User: Which surface of the target does this binder cover?

Expert: The target is a bacterial HTH arsR-type domain-containing protein, and the 69-residue minibinder lies along one of its helices, reaching the neighboring strands and loops. All structures and binding changes here are computed predictions, not laboratory measurements.

User: Here is the target: MLDHIYDISYIYRMIIDTGTFFSAFANEIRLRVLTLLQSQGELCVCELIHALALSQPMISRHLALLRADGLVETRRAGQWMYYRLHPEMPAWASEVLMITVEANKQHQPFCNDIQVLASMPNRPDSACCA
And the starting binder: NRRELFRKIIEEMEDDELEIDEELYEELFEIYERKADEYGDEAVVEEGSPGPDDALEEFNEAILRYERR

Modelled complex:
Amino acid sequence: MLDHIYDISYIYRMIIDTGTFFSAFANEIRLRVLTLLQSQGELCVCELIHALALSQPMISRHLALLRADGLVETRRAGQWMYYRLHPEMPAWASEVLMITVEANKQHQPFCNDIQVLASMPNRPDSACCA
Amino acid sequence: NRRELFRKIIEEMEDDELEIDEELYEELFEIYERKADEYGDEAVVEEGSPGPDDALEEFNEAILRYERR
Repeated sequence: MLDHIYDISYIYRMIIDTGTFFSAFANEIRLRVLTLLQSQGELCVCELIHALALSQPMISRHLALLRADGLVETRRAGQWMYYRLHPEMPAWASEVLMITVEANKQHQPFCNDIQVLASMPNRPDSACCA
Repeated sequence: NRRELFRKIIEEMEDDELEIDEELYEELFEIYERKADEYGDEAVVEEGSPGPDDALEEFNEAILRYERR
């Protein structure tokens, strides 16, 4: 019998540790990122920098943590990376996020983040996204 | 002065969840020097250019490796 070889679909089936999920959820910056991605779908780093008013190194650090935890995935388009919620996120995790976003959409900092992003000038033409 | 620019980047990355010991600091600086050689000293720190994203991605991979050892 040949050794079991995992195909690519096994590699992408995400099992997210509950403690890991809630640790990310408890971090304000990471929760704000997840909230924006839930409501917007897919965002680039420049949009996240603008919405959260944080530096590129700090945003990059938190995105790397979310990616390592399996909560977001990336798509490269040209020189830029776009982030979205991981499509293989378990149903329990995505439902907890959805409930949290809905319950808090009128509260700070989340409502301000959405408003700031919506008013971002020249999103397609910005140096970060151009 | 590459060390000074690098130190500012590290300061912007640090928070209460991230601690960079001397060994990791030197590894990140080696990465920074390679990227500064590749992109140029100005472009590697220019917000909105590909240099900072590339350098930060490699920084974060190194940090994750150190956190898991």

The first trial makes L56→D and E67→L. How does the interaction change?

Expert: Binder L56 rests against target Q56, P57 and S60, while E67 forms a salt bridge with target R61. The predicted interaction is greatly diminished. L67 reaches target L65, but D56 finds no stable partner. Losing the leucine's packing is a plausible cause, though the replacements are not separated.

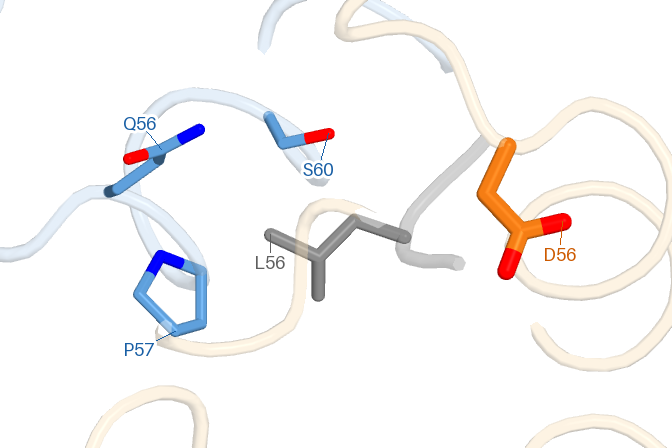
L56→D beside target Q56, P57 and S60, with the old side chain gray, the new one orange and target residues blue. Throughout, dashed lines are the polar contacts of just the one model drawn; a bond that most other predictions lack is treated as absent in the text.

User: Which way does affinity move with P52→L?

Expert: Binder P52, in helix 3, only grazes target Q56. Predicted affinity moves upward, making this the running best. L52 packs against that glutamine, probably because leucine reaches farther than proline.

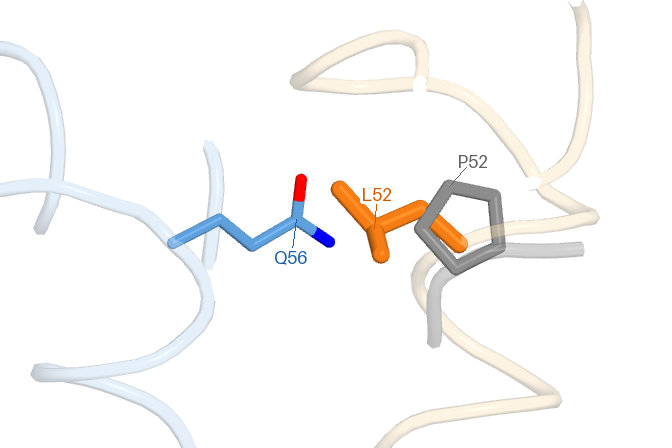
P52→L beside target Q56.

User: How would E17→L with N60→K change the interaction?

Expert: Binder loop residue E17 pairs with target R30; N60 hydrogen-bonds to target S60 and touches A64. They would be expected to weaken it sharply. No reliable bound arrangement emerges, so contacts cannot explain the result, although both original polar partners are gone.

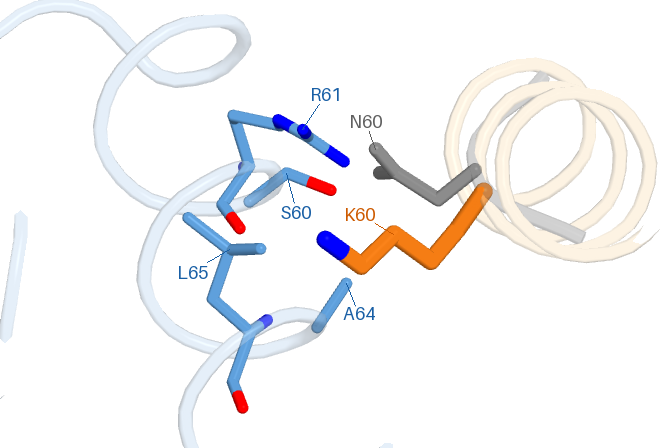
N60→K overlaid on the earlier design's pose, near target S60, R61, A64 and L65.

User: What do E12→D and E67→R do?

Expert: Binder E12, in helix 1, touches target P57, and E67 pairs with target R61. The modelled interaction is enhanced, and both replacements carry forward. D12 touches target S55 and P57, while binder R67 has no lasting contact. Hydrogen bonds appear from binder M13's backbone to target R61 and from binder N60 to target S60's backbone. The binder may sit better, but this trial cannot credit either replacement alone.

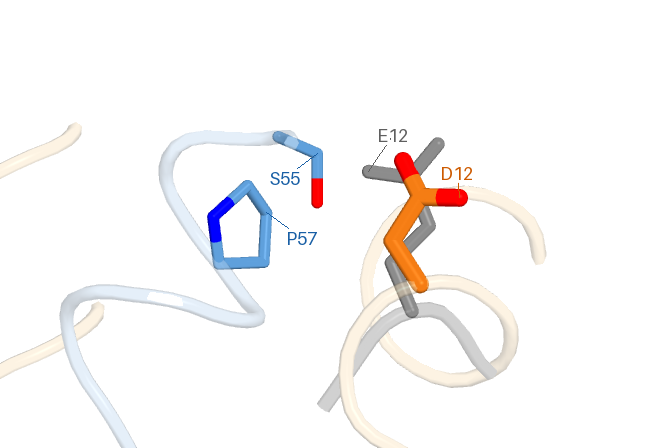
E12→D beside target S55 and P57.

User: Where does affinity go with D53→Q and E57→L?

Expert: In binder helix 3, D53 skims target V45, Q56, Q79 and M81, and E57 forms a salt bridge with target R67. Computed affinity goes up, and both join the running best. Q53 hydrogen-bonds to the backbone of target Q79 and M81 and packs against W80 and M81. L57 also meets target M81, and binder D54 gains a salt bridge with target R76. A longer amide seems suited to reaching this strand's backbone, and leucine to its nonpolar methionine.

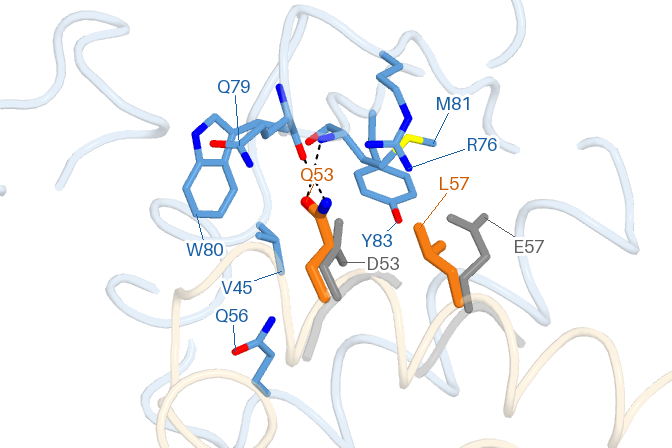
D53→Q and E57→L among target V45, Q56, R76, Q79, W80, M81 and Y83.

User: How would L56→I affect binding?

Expert: Binder L56 lies against target Q56, P57 and S60. The replacement would weaken predicted binding greatly. I56 keeps the first two contacts but misses target S60, and binder N60 loses a hydrogen bond to that serine. Isoleucine is similarly nonpolar but branches nearer the backbone, so shape appears to matter.

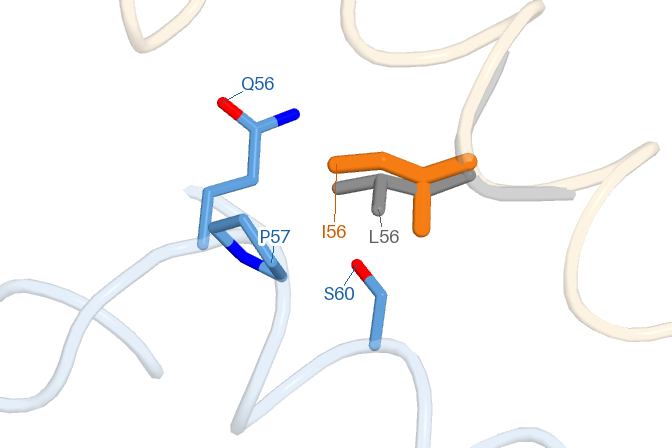
L56→I beside target Q56, P57 and S60.

User: How does D12→E alter the interaction?

Expert: Binder D12 touches target S55 and P57. The predicted interaction is essentially unaltered, so D12 stays. E12 touches only target P57. Either acid seems acceptable, hinting that the earlier gain owes more to E67→R.

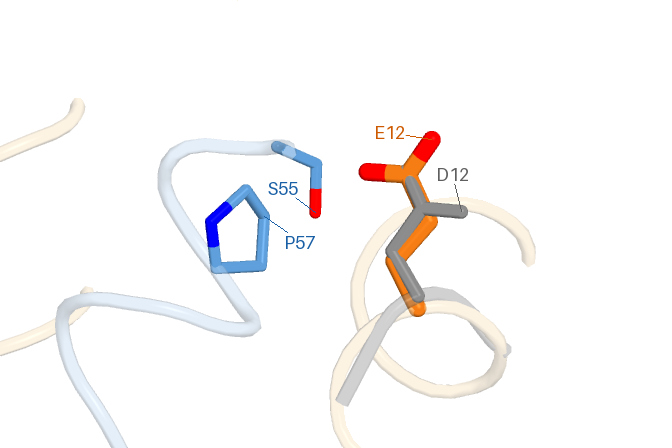
D12→E beside target S55 and P57.

User: Which direction does affinity take with D54→Q and L56→Y?

Expert: Binder D54 pairs with target R76, and L56 covers target Q56, P57 and S60. Modelled affinity moves steeply downward. Q54 loses the salt bridge and merely brushes target M81. Y56 keeps leucine's partners, but binder I9 and D12 lose their packing. The bulky ring may push helix 1 away, though the lost charge could also matter.

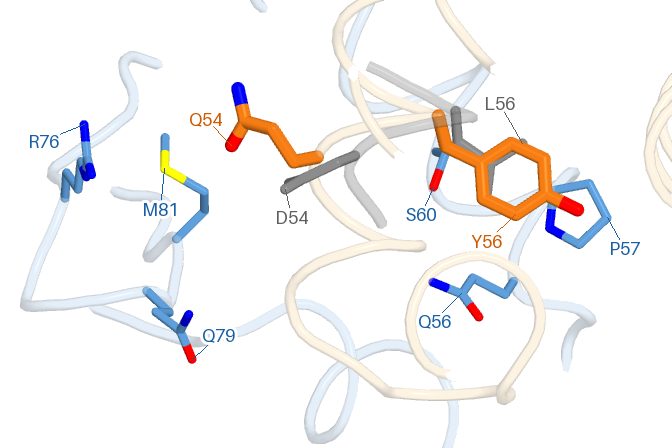
L56→Y and D54→Q near target Q56, P57, S60, R76, Q79 and M81.

User: What would S49→I with N60→I do to binding?

Expert: Binder loop residue S49 grazes target Q56 and W80; N60 hydrogen-bonds to target S60 and touches A64. They would weaken it markedly in the prediction. Binder I49 hardly reaches target W80. I60 packs against target R61 and A64, while binder L57 and L64 lose their packing. Isoleucine cannot replace the amide's hydrogen bonds, which probably contributes.

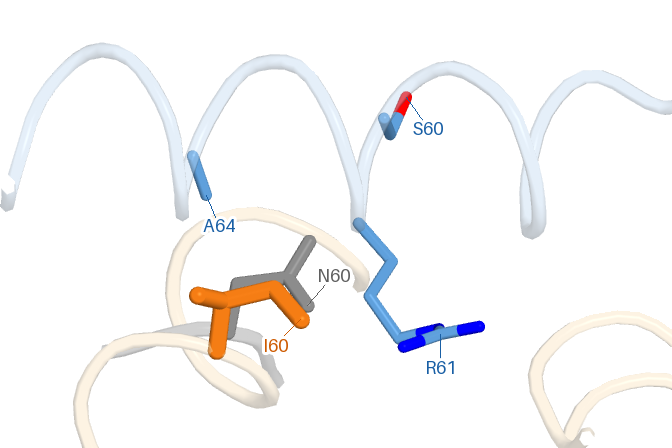
N60→I beside target S60, R61 and A64.

User: How do D12→W and M13→L alter the interaction?

Expert: Binder D12 touches target S55 and P57; M13 lies against target P57 and R61, its backbone bonding to the arginine. The computed interaction is much diminished. Both new residues keep those contacts, but binder I9 leaves target P57. The altered shapes may unsettle helix 1, though the contacts explain little of so large a drop.

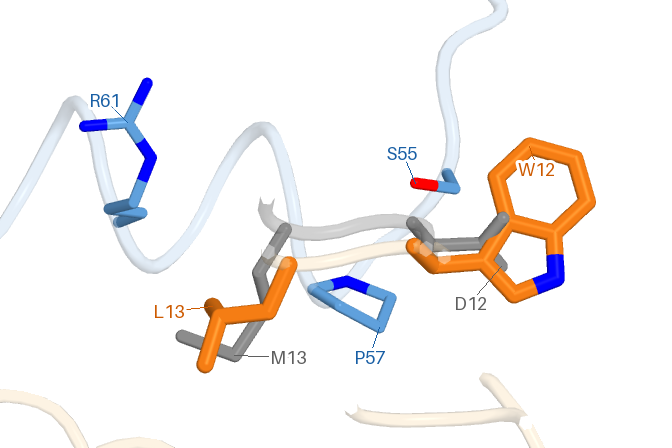
M13→L and D12→W beside target S55, P57 and R61.

User: Where does affinity move with M13→Q and Q53→M?

Expert: Binder M13 contacts target P57 and R61, and Q53 bonds to the backbone of target Q79 and M81. Predicted affinity moves far downward. Q13 trades packing against target P57 for a hydrogen bond to its backbone. M53 touches target Q79 and W80 without hydrogen bonds, and binder D54 loses its salt bridge. Each site may be getting the polarity that suits the other.

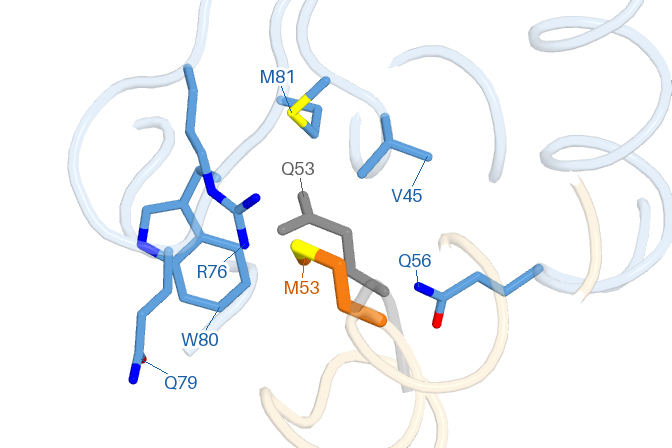
Q53→M among target V45, Q56, R76, Q79, W80 and M81.

User: Would L5→R with D12→E change the interaction?

Expert: Binder L5, in helix 1, has no consistent target contact, while D12 touches target S55 and P57. By the prediction, they likely wouldn't change it, and the running best stands. R5 also finds no partner and E12 retains target P57, so the interface is probably little disturbed.

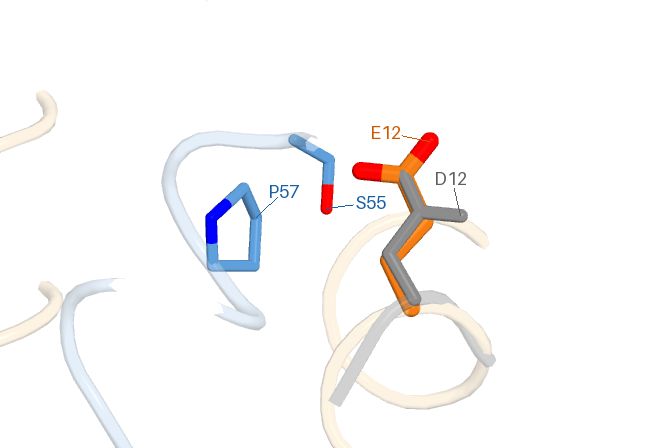
D12→E near target S55 and P57.

User: What happens with M13→Y and E47→Q?

Expert: Binder M13 contacts target P57 and R61. E47, in a binder loop, touches target I49 and Q56 and bonds to the latter's backbone. The modelled interaction is greatly diminished. Y13 keeps methionine's contacts, and Q47 keeps target Q56 but exchanges I49 for S55. These modest shifts leave the loss unexplained; ring bulk or the missing charge might contribute.

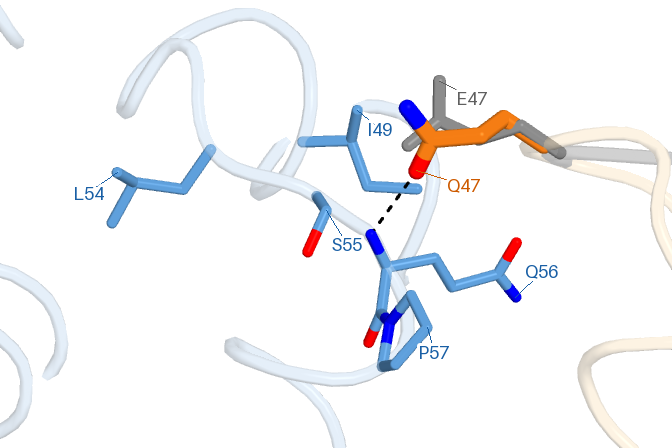
E47→Q near target I49, L54, S55, Q56 and P57.

User: Which way does affinity go with E47→L and L56→E?

Expert: Binder E47 engages target I49 and Q56, and L56 covers target Q56, P57 and S60. Computed affinity falls sharply. L47 scarcely touches target Q56. E56 hydrogen-bonds to target Q56 and S60 but leaves P57, and binder N60 loses a bond to target S60. The new hydrogen bonds apparently cannot repay the lost bonds and packing.

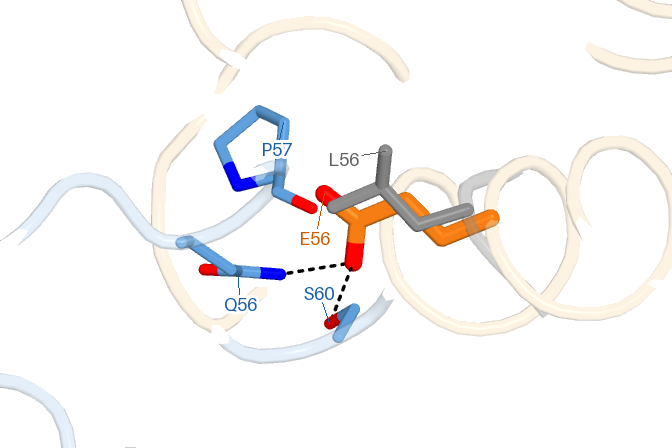
L56→E beside target Q56, P57 and S60.

User: How would I9→W with E46→T affect binding?

Expert: Binder I9 packs against target P57, and loop residue E46 brushes target Q56. They would be expected to weaken it severely. W9 only grazes the proline, and T46 has no stable contact. Tryptophan may fit poorly here, although its effect is not isolated.

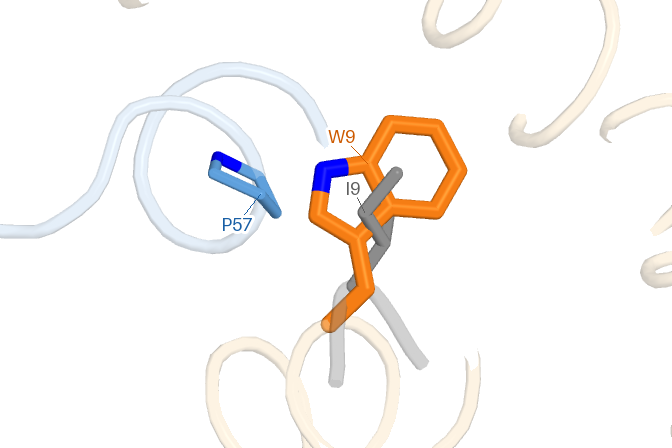
I9→W beside target P57.

User: How do E4→R and D12→E alter the interaction?

Expert: Binder E4, in helix 1, has no regular target partner, and D12 touches target S55 and P57. They leave the predicted interaction about the same, and neither is kept. E12 preserves both contacts and R4 makes none, which probably explains why the charge reversal is tolerated.

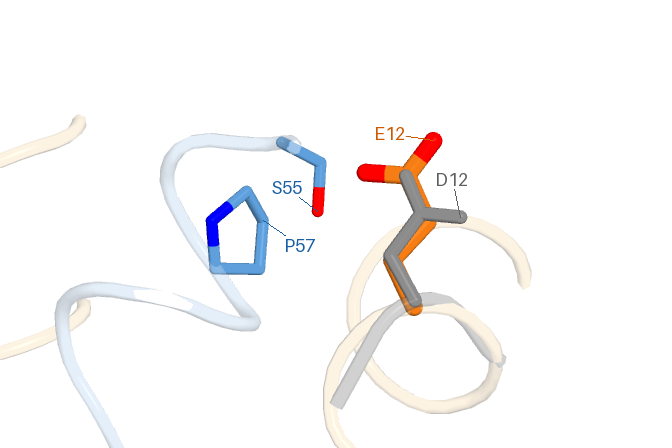
D12→E alongside target S55 and P57.

User: Which design is best overall?

Expert: The one carrying E12→D, P52→L, D53→Q, E57→L and E67→R, predicted to bind far better than the start: NRRELFRKIIEDMEDDELEIDEELYEELFEIYERKADEYGDEAVVEEGSPGLQDALLEFNEAILRYRRR

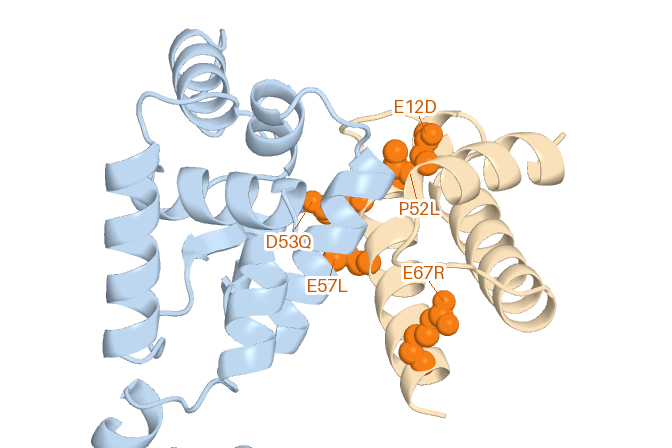
The final complex, with the target pale blue, the binder pale orange and side chains that differ from the start as orange spheres.

User: What does this target want from a binder?

Expert: The predictions favor closely fitted nonpolar side chains around target Q56 and P57. Binder L52 and L56 have the clearest evidence, with I9 and M13 supported by paired replacements. Paired trials also favor amides at binder 53, for the backbone of target Q79 and M81, and at binder 60, for target S60. Around these, binder L57 and L64 cover target M81 and A68, binder E47 engages target Q56, and the binder's acids D15, E17 and D54 meet target R61, R30 and R76.

Either acid serves at binder 12, and positions 4 and 5 tolerate arginine. The predictions disfavor even isoleucine at binder 56, along with designs that put an acid there, add aromatic bulk around target P57 or remove the amides at binder 53 and 60.